Single-residue variants of a nanobody against a putative Moritella methylated DNA-protein cysteine methyltransferase

Target sequence: MNNFDLQVFALVYQVPEGKVATYGDIAKLAGMPSHARQVGKVLSRLPADSKLPWYRIVNSQGKISLQGSRGDYQRQQLAAEGIPLSVHCTISLKTYRM

Starting nanobody sequence: EVQLVESGGGLVQAGGSLRLFCAASGFPVSKAFTAWLRQAPGKRREWVAYIITPDIIEYADSVRDRFTISRDNAKNTVSLQMNSLKPEDTAIYFCAAVIVRRHPRTGKITKEYHWGQGTQVTVSS

Structure prediction before any mutation:
């Protein structure tokens, strides 16, 4: 039995305000570097207004891959933390990756 | 040193209740992500409930509405109230914690995962 979910949540909770991590970053820290997709699935079960900062997790290109209202919420939360999107709708991982 | 010690297990009739306790030492439960897991005979260990903050509590579907996880920061304990117990709840129950640390100079993240020895819960039909 693994409790990958708990480790994902604990690691995501540590992503500081004003910074981001990738799904792959979290998977690697959880000891399962090939499980980036599973990190996304685990986080998708959280309510959008969760106190866990799931919105600080972006894909390896610095893009918000979530569609619809959840993606809109993520974009709004990151903007509120002072993390800009480029004209190509990407976040500078060089600048904002934890 | 980090330790987690479970207690409160035992034999109970179907429909009954038990309360499990997890005494933590070496870290404050308020700063960790804690969970209850269980392992039934011949099965994989599965998560049952976890608490991250008082506002973030999750339950496995099989125990939702019957089990309640809680945390007592003053006593440094995590508890699991188990009501309406069924024979399929028979398992060894483990308390677990994930402690995430950030190195103050380098910012490097490390993760510690700890669990206790477990406490047996047996539900007779």
């Amino acid at each position: 039995m693994n409790n990958f979910d708990l480790q994902v949540f604990a690691l995501v909770y540590q992503v500081p305000e004003g910074k981001v991590a990738t799904y792959g970053d979290i998977a690697k820290l959880a000891g399962m570097p090939s499980h980036a997709r599973q990190v996304g699935k685990v986080l998708s079960r959280l309510p959008a207004d969760s106190k866990l900062p799931w919105y600080r997790i972006v894909n390896s290109q610095g893009k918000i891959s979530l569609q619809g209202s959840r993606g809109d919420y993520q974009r709004q939360q990151l903007a509120a933390e002072g993390i800009p999107l480029s004209v190509h709708c990407t976040i500078s991982l060089k600048t904002y990756r934890m | 040193e980090v330790q987690l010690v479970e207690s409160g297990g035992g034999l109970v009739q179907a429909g009954g209740s038990l309360r499990l306790f997890c005494a933590a030492s070496g870290f404050p439960v308020s700063k960790a992500f804690t969970a209850w897991l269980r392992q039934a005979p011949g099965k994989r260990r599965e998560w049952v409930a976890y608490i991250i903050t008082p506002d973030i509590i999750e339950y496995a579907d099989s125990v939702r509405d019957r089990f309640t996880i809680s945390r007592d920061n003053a006593k440094n304990t995590v508890s699991l109230q188990m009501n309406s117990l069924k024979p399929e709840d028979t398992a060894i129950y483990f308390c677990a914690a994930v402690i995430v640390r950030r190195h103050p100079r380098t910012g490097k993240i490390t993760k510690e995962y700890h669990w206790g020895q477990g406490t047996q819960v047996t539900v007779s039909s």

The site on the methyltransferase comprised a helical face running from N3 to Q14, helical residues L29 and A30, and loop residues including M1 and the stretch from L46 to L52. Both chains were numbered sequentially, without an antibody scheme. All structures and binding outcomes were computed, and none was measured. Each design carried one edit to the parent, the best binder up to that point, and replaced it only if predicted to be better.

Design 1, E58→D, shortened a CDR2 residue that had no steady target contact. The edit greatly increased predicted affinity and was carried forward. D58 lay against target P47 and hydrogen-bonded to S50, while binder W47 reached target D5 and L6, and binder R64 formed a salt bridge with target D49. The shorter side chain probably placed its carboxylate where the target loop could use it.

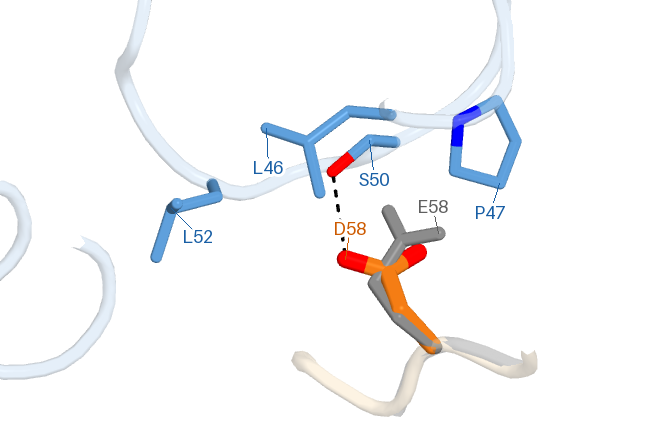
E58→D with target L46, P47, S50 and L52, the old binder overlaid on the new pose (old side chain gray, new orange, target blue). Throughout, dashed lines are the polar contacts of just the one model drawn; the text follows the consensus of the predictions, so the two can differ.

Design 2, Y113→M, replaced a CDR3 tyrosine that touched target M1, N2 and N3 and hydrogen-bonded to the N3 backbone. The modelled complex showed severely impaired binding. M113 contacted target N3 and L6, but binder L37 and W47 lost contacts on that helix. A flexible chain may have been a poor substitute for a flat ring.

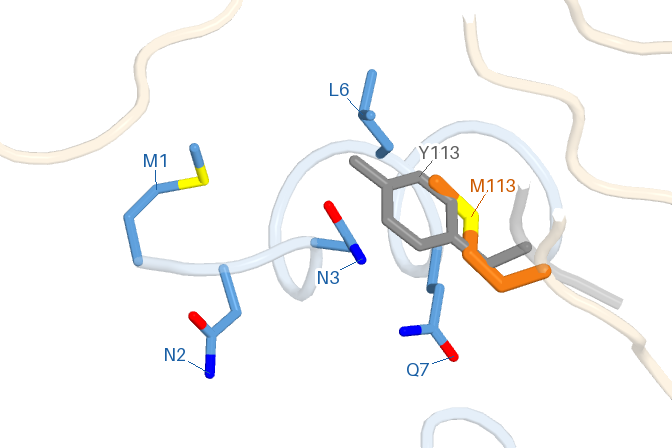
Y113→M with target M1, N2, N3, L6 and Q7.

Design 3, I52→W, enlarged a CDR2 residue resting on target Y13. Binding was expected to be much diminished. The binder could not be placed reliably, so crowding by the indole was only a possible cause.

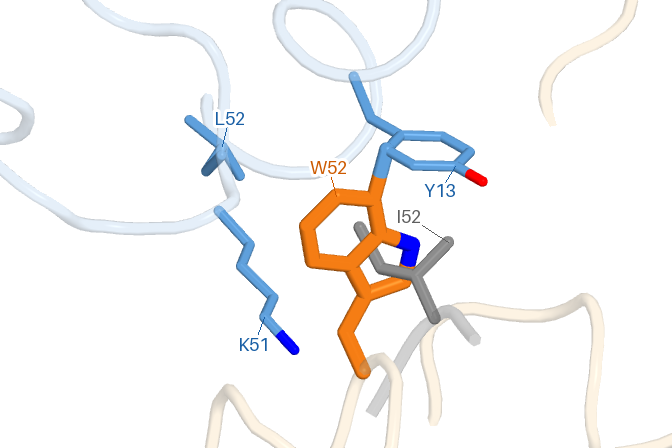
I52→W with target Y13, K51 and L52.

Design 4, D58→R, reversed the charge of the residue contacting target P47 and S50. The predicted interface was far worse than the parent's. The binder shifted, R58 met target M1 instead, and binder F33 lost target F9. Arginine was probably too long for the niche that aspartate had occupied.

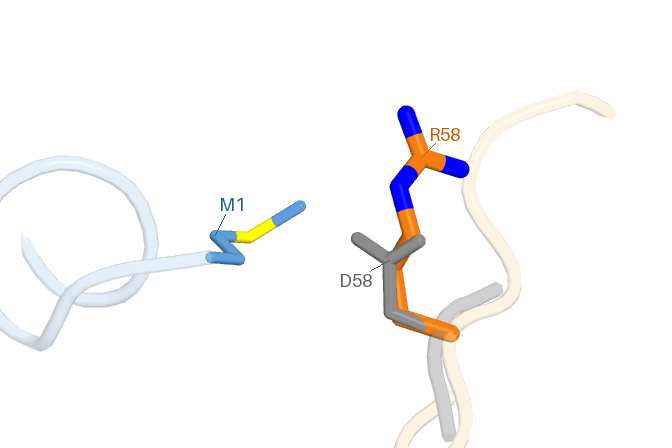
D58→R with target M1, the old binder overlaid on the new pose.

Design 5, Y50→L, changed a CDR2 residue lying against target F9. Introducing leucine decreased predicted affinity. L50 still touched target F9, but binder L37 and W47 lost target L6, suggesting that the broad ring had helped seat the surrounding surface.

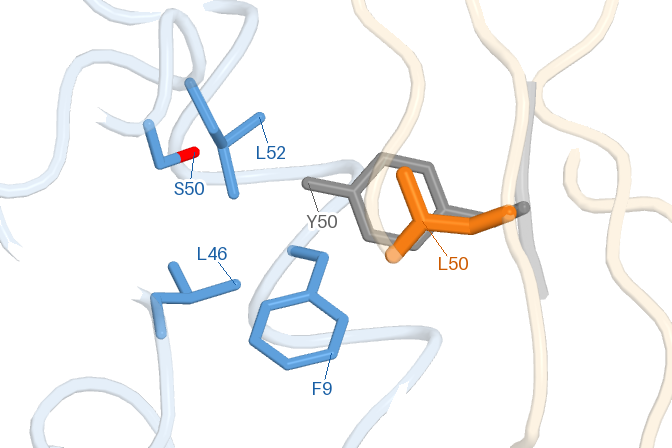
Y50→L with target F9, L46, S50 and L52.

Design 6, Y113→K, exchanged the ring contacting target M1, N2 and N3 for a charged chain. Following the edit, computed binding was greatly impaired. K113 found no steady partner and the binder adopted a different pose. As with methionine, the missing ring was a plausible cause.

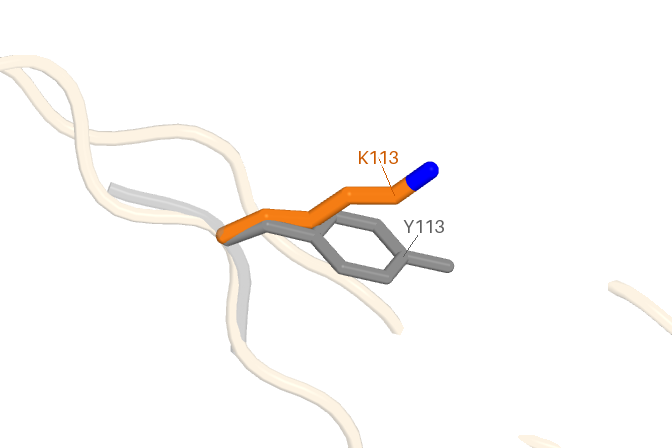
Y113→K, with the old binder overlaid on the new pose.

Design 7, K111→H, replaced a CDR3 lysine that hydrogen-bonded to target Q7 and touched L11 and A30. Binding was expected to improve, and this design became the parent. H111 only grazed target A10, L11 and Q14. Binder W47 and D58 gained target L46, while binder R64 lost its salt bridge. These mixed changes did not clearly explain the gain.

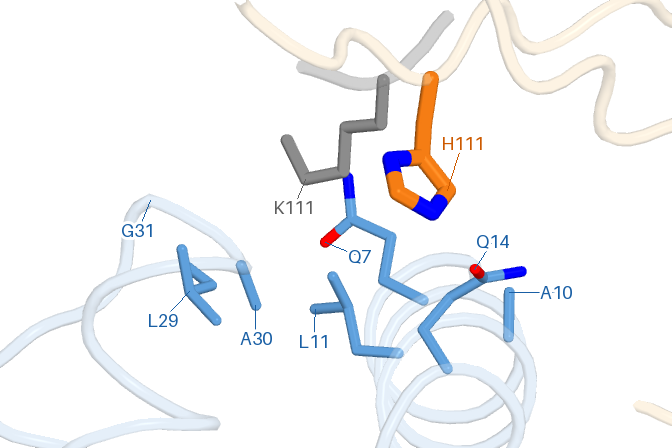
K111→H with target Q7, A10, L11, Q14, L29 and A30.

Design 8, Y50→A, removed the ring then contacting target F9 and L52. The modelled interface was far poorer than the parent's. No dependable pose emerged, but a methyl group presumably left much of this hydrophobic patch uncovered.

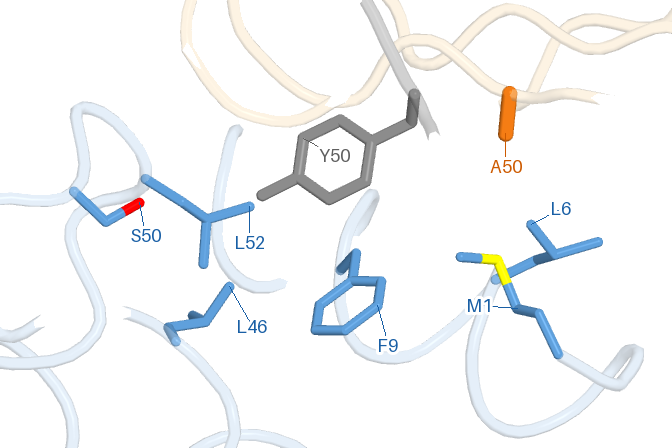
Y50→A with target M1, L6, F9, L46, S50 and L52.

Design 9, I56→L, moved the branch point of a CDR2 side chain touching target Y13, K51 and L52. The edit left predicted affinity about unchanged and was not kept. L56 had the same partners, as might be expected for a similar size and hydrophobicity.

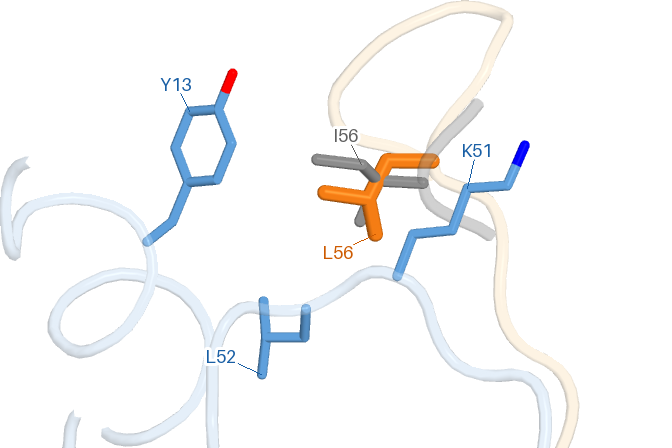
I56→L with target Y13, K51 and L52.

Design 10, V100→H, altered a CDR3 residue that just brushed target Q14. The complex showed essentially unchanged computed binding, and valine stayed. H100 lay against target Q14 and hydrogen-bonded to it, a bond that perhaps only repaid the cost of displacing water.

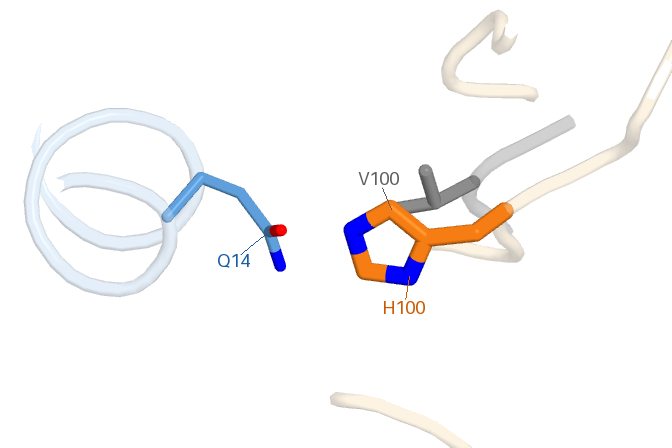
V100→H with target Q14.

Design 11, F33→Y, added a hydroxyl to the CDR1 ring seated on target L6, F9 and A10. Expected binding fell sharply. No trustworthy pose was obtained, though the nonpolar patch may have offered the hydroxyl neither room nor a partner.

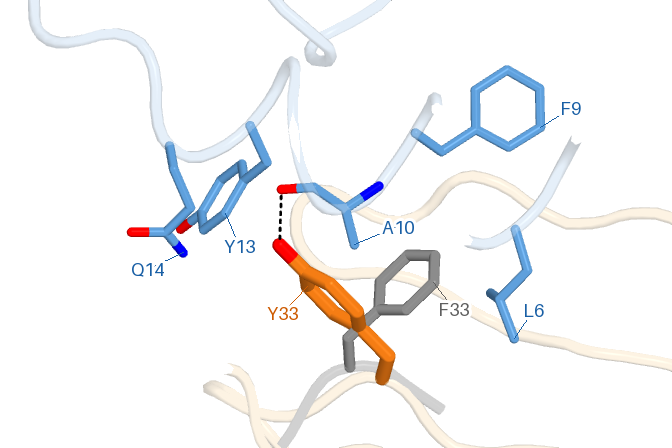
F33→Y with target L6, F9, A10, Y13 and Q14.

Design 12, F33→L, substituted an aliphatic chain for the same ring on target L6, F9 and A10. The predicted interface was better than the parent's, and the edit was retained. L33 kept those partners, while binder W47 and Y50 gained target L6 and binder T53 gained target Y13. A smaller hydrophobic residue probably let its neighbours settle closer to the helix.

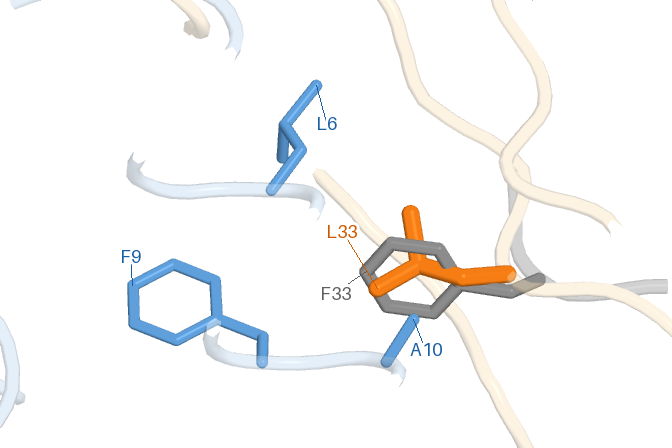
F33→L with target L6, F9 and A10.

Design 13, Y113→F, removed the hydroxyl from a residue then touching target N3. This left modelled affinity about the same, and the parent stood. F113 contacted target N2, N3, L6 and Q7. Taken with methionine and lysine, it suggested that the ring mattered more than the hydroxyl.

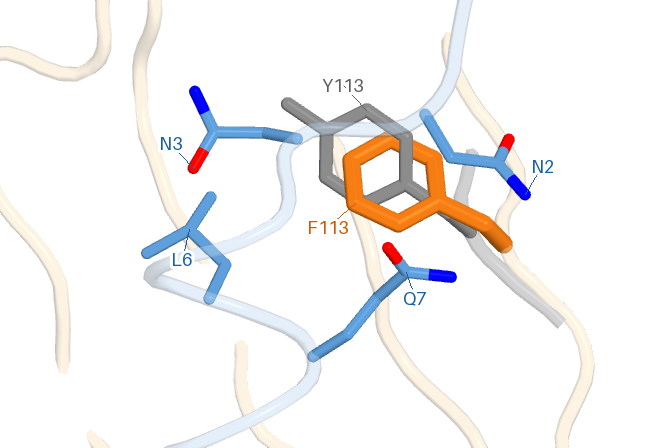
Y113→F with target N2, N3, L6 and Q7.

Design 14, Y50→W, enlarged the ring contacting target L6 and F9. Predicted binding was little changed, and the edit was set aside. W50 held both contacts, so the position apparently had room for a larger aromatic group.

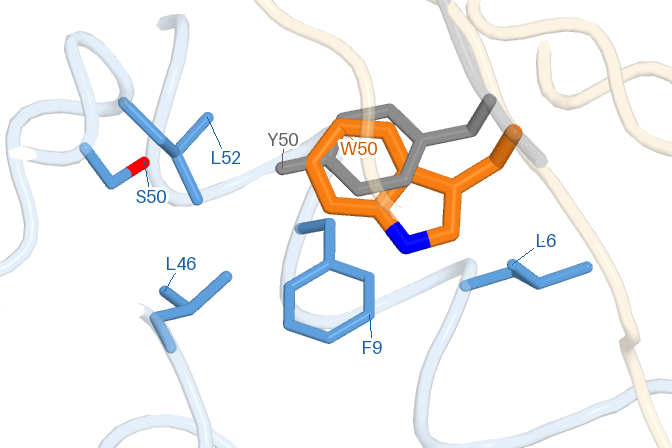
Y50→W with target L6, F9, L46, S50 and L52.

Design 15, Y50→F, took the hydroxyl from that same tyrosine on target L6 and F9. Binding was expected to be roughly unaltered, and tyrosine remained. F50 kept both partners and added target L46, consistent with the aromatic surface doing most of the work.

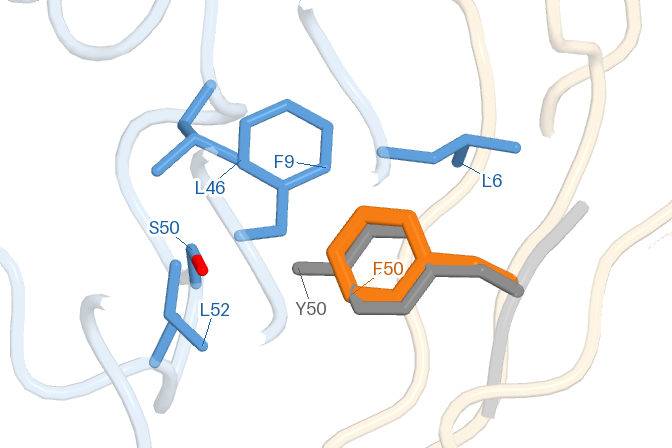
Y50→F with target L6, F9, L46, S50 and L52.

Design 16, I56→Y, introduced a ring at the position touching target Y13, K51 and L52. The computed interface was much worse than the parent's. The pose was too uncertain to assign contacts, but tyrosine may have been too bulky to fit between helix and loop.

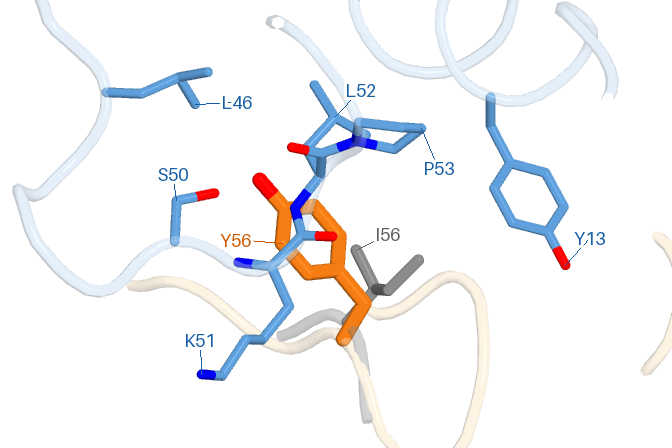
I56→Y overlaid on the parent's pose, with target Y13, L46, S50, K51, L52 and P53.

Design 17, I52→E, put a charge on the position resting against target Y13. Introducing glutamate lowered predicted affinity, and isoleucine was kept. E52 still touched target Y13, so lost contacts did not explain the decline. Partly burying a carboxylate against an aromatic ring may have been costly.

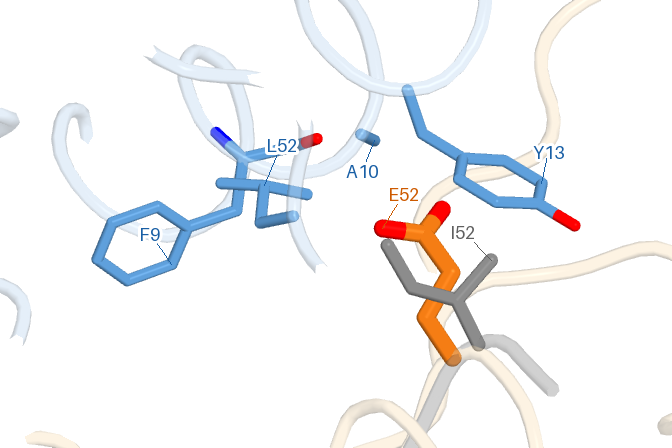
I52→E with target F9, A10, Y13 and L52.

The best binder overall was design 12, carrying F33→L + E58→D + K111→H. It had a confidently modelled interface and was predicted to bind far better than the starting nanobody.

Final nanobody sequence: EVQLVESGGGLVQAGGSLRLFCAASGFPVSKALTAWLRQAPGKRREWVAYIITPDIIDYADSVRDRFTISRDNAKNTVSLQMNSLKPEDTAIYFCAAVIVRRHPRTGKITHEYHWGQGTQVTVSS

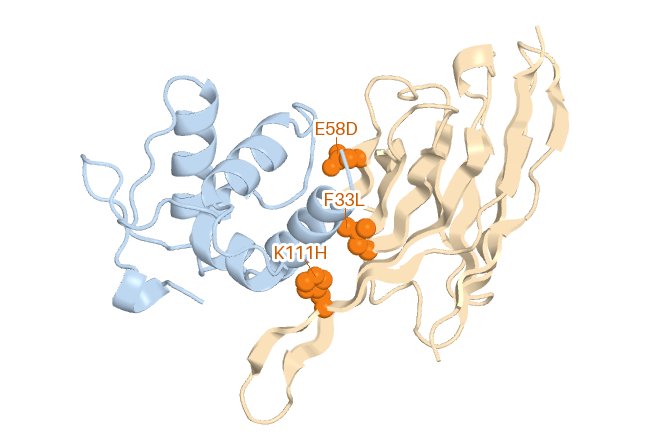
The final complex, with the target pale blue, the binder pale orange and side chains that differ from the start as orange spheres.

The predictions favored a hydrophobic core over target L6, F9 and A10, with leucine at binder position 33 and an aromatic residue (Y, F or W) at 50. Binder A35, L37, W47 and V98 completed this core but were not varied. Around target Y13, medium aliphatic side chains were preferred: isoleucine at binder position 52, and isoleucine or leucine at 56.

At the edges, the predictions favored a short aspartate at binder position 58, hydrogen-bonded to target S50 despite the like charge of nearby target D49, and tyrosine or phenylalanine at 113, against target N3. Histidine was preferred to lysine at binder position 111, and in the final model it hydrogen-bonded to target Q7 and the L29 backbone. Binder position 100 accepted valine or histidine. The changes predicted to weaken binding were loss of the ring at 50 or 113, tyrosine at 33 or 56, tryptophan or glutamate at 52, and arginine at 58.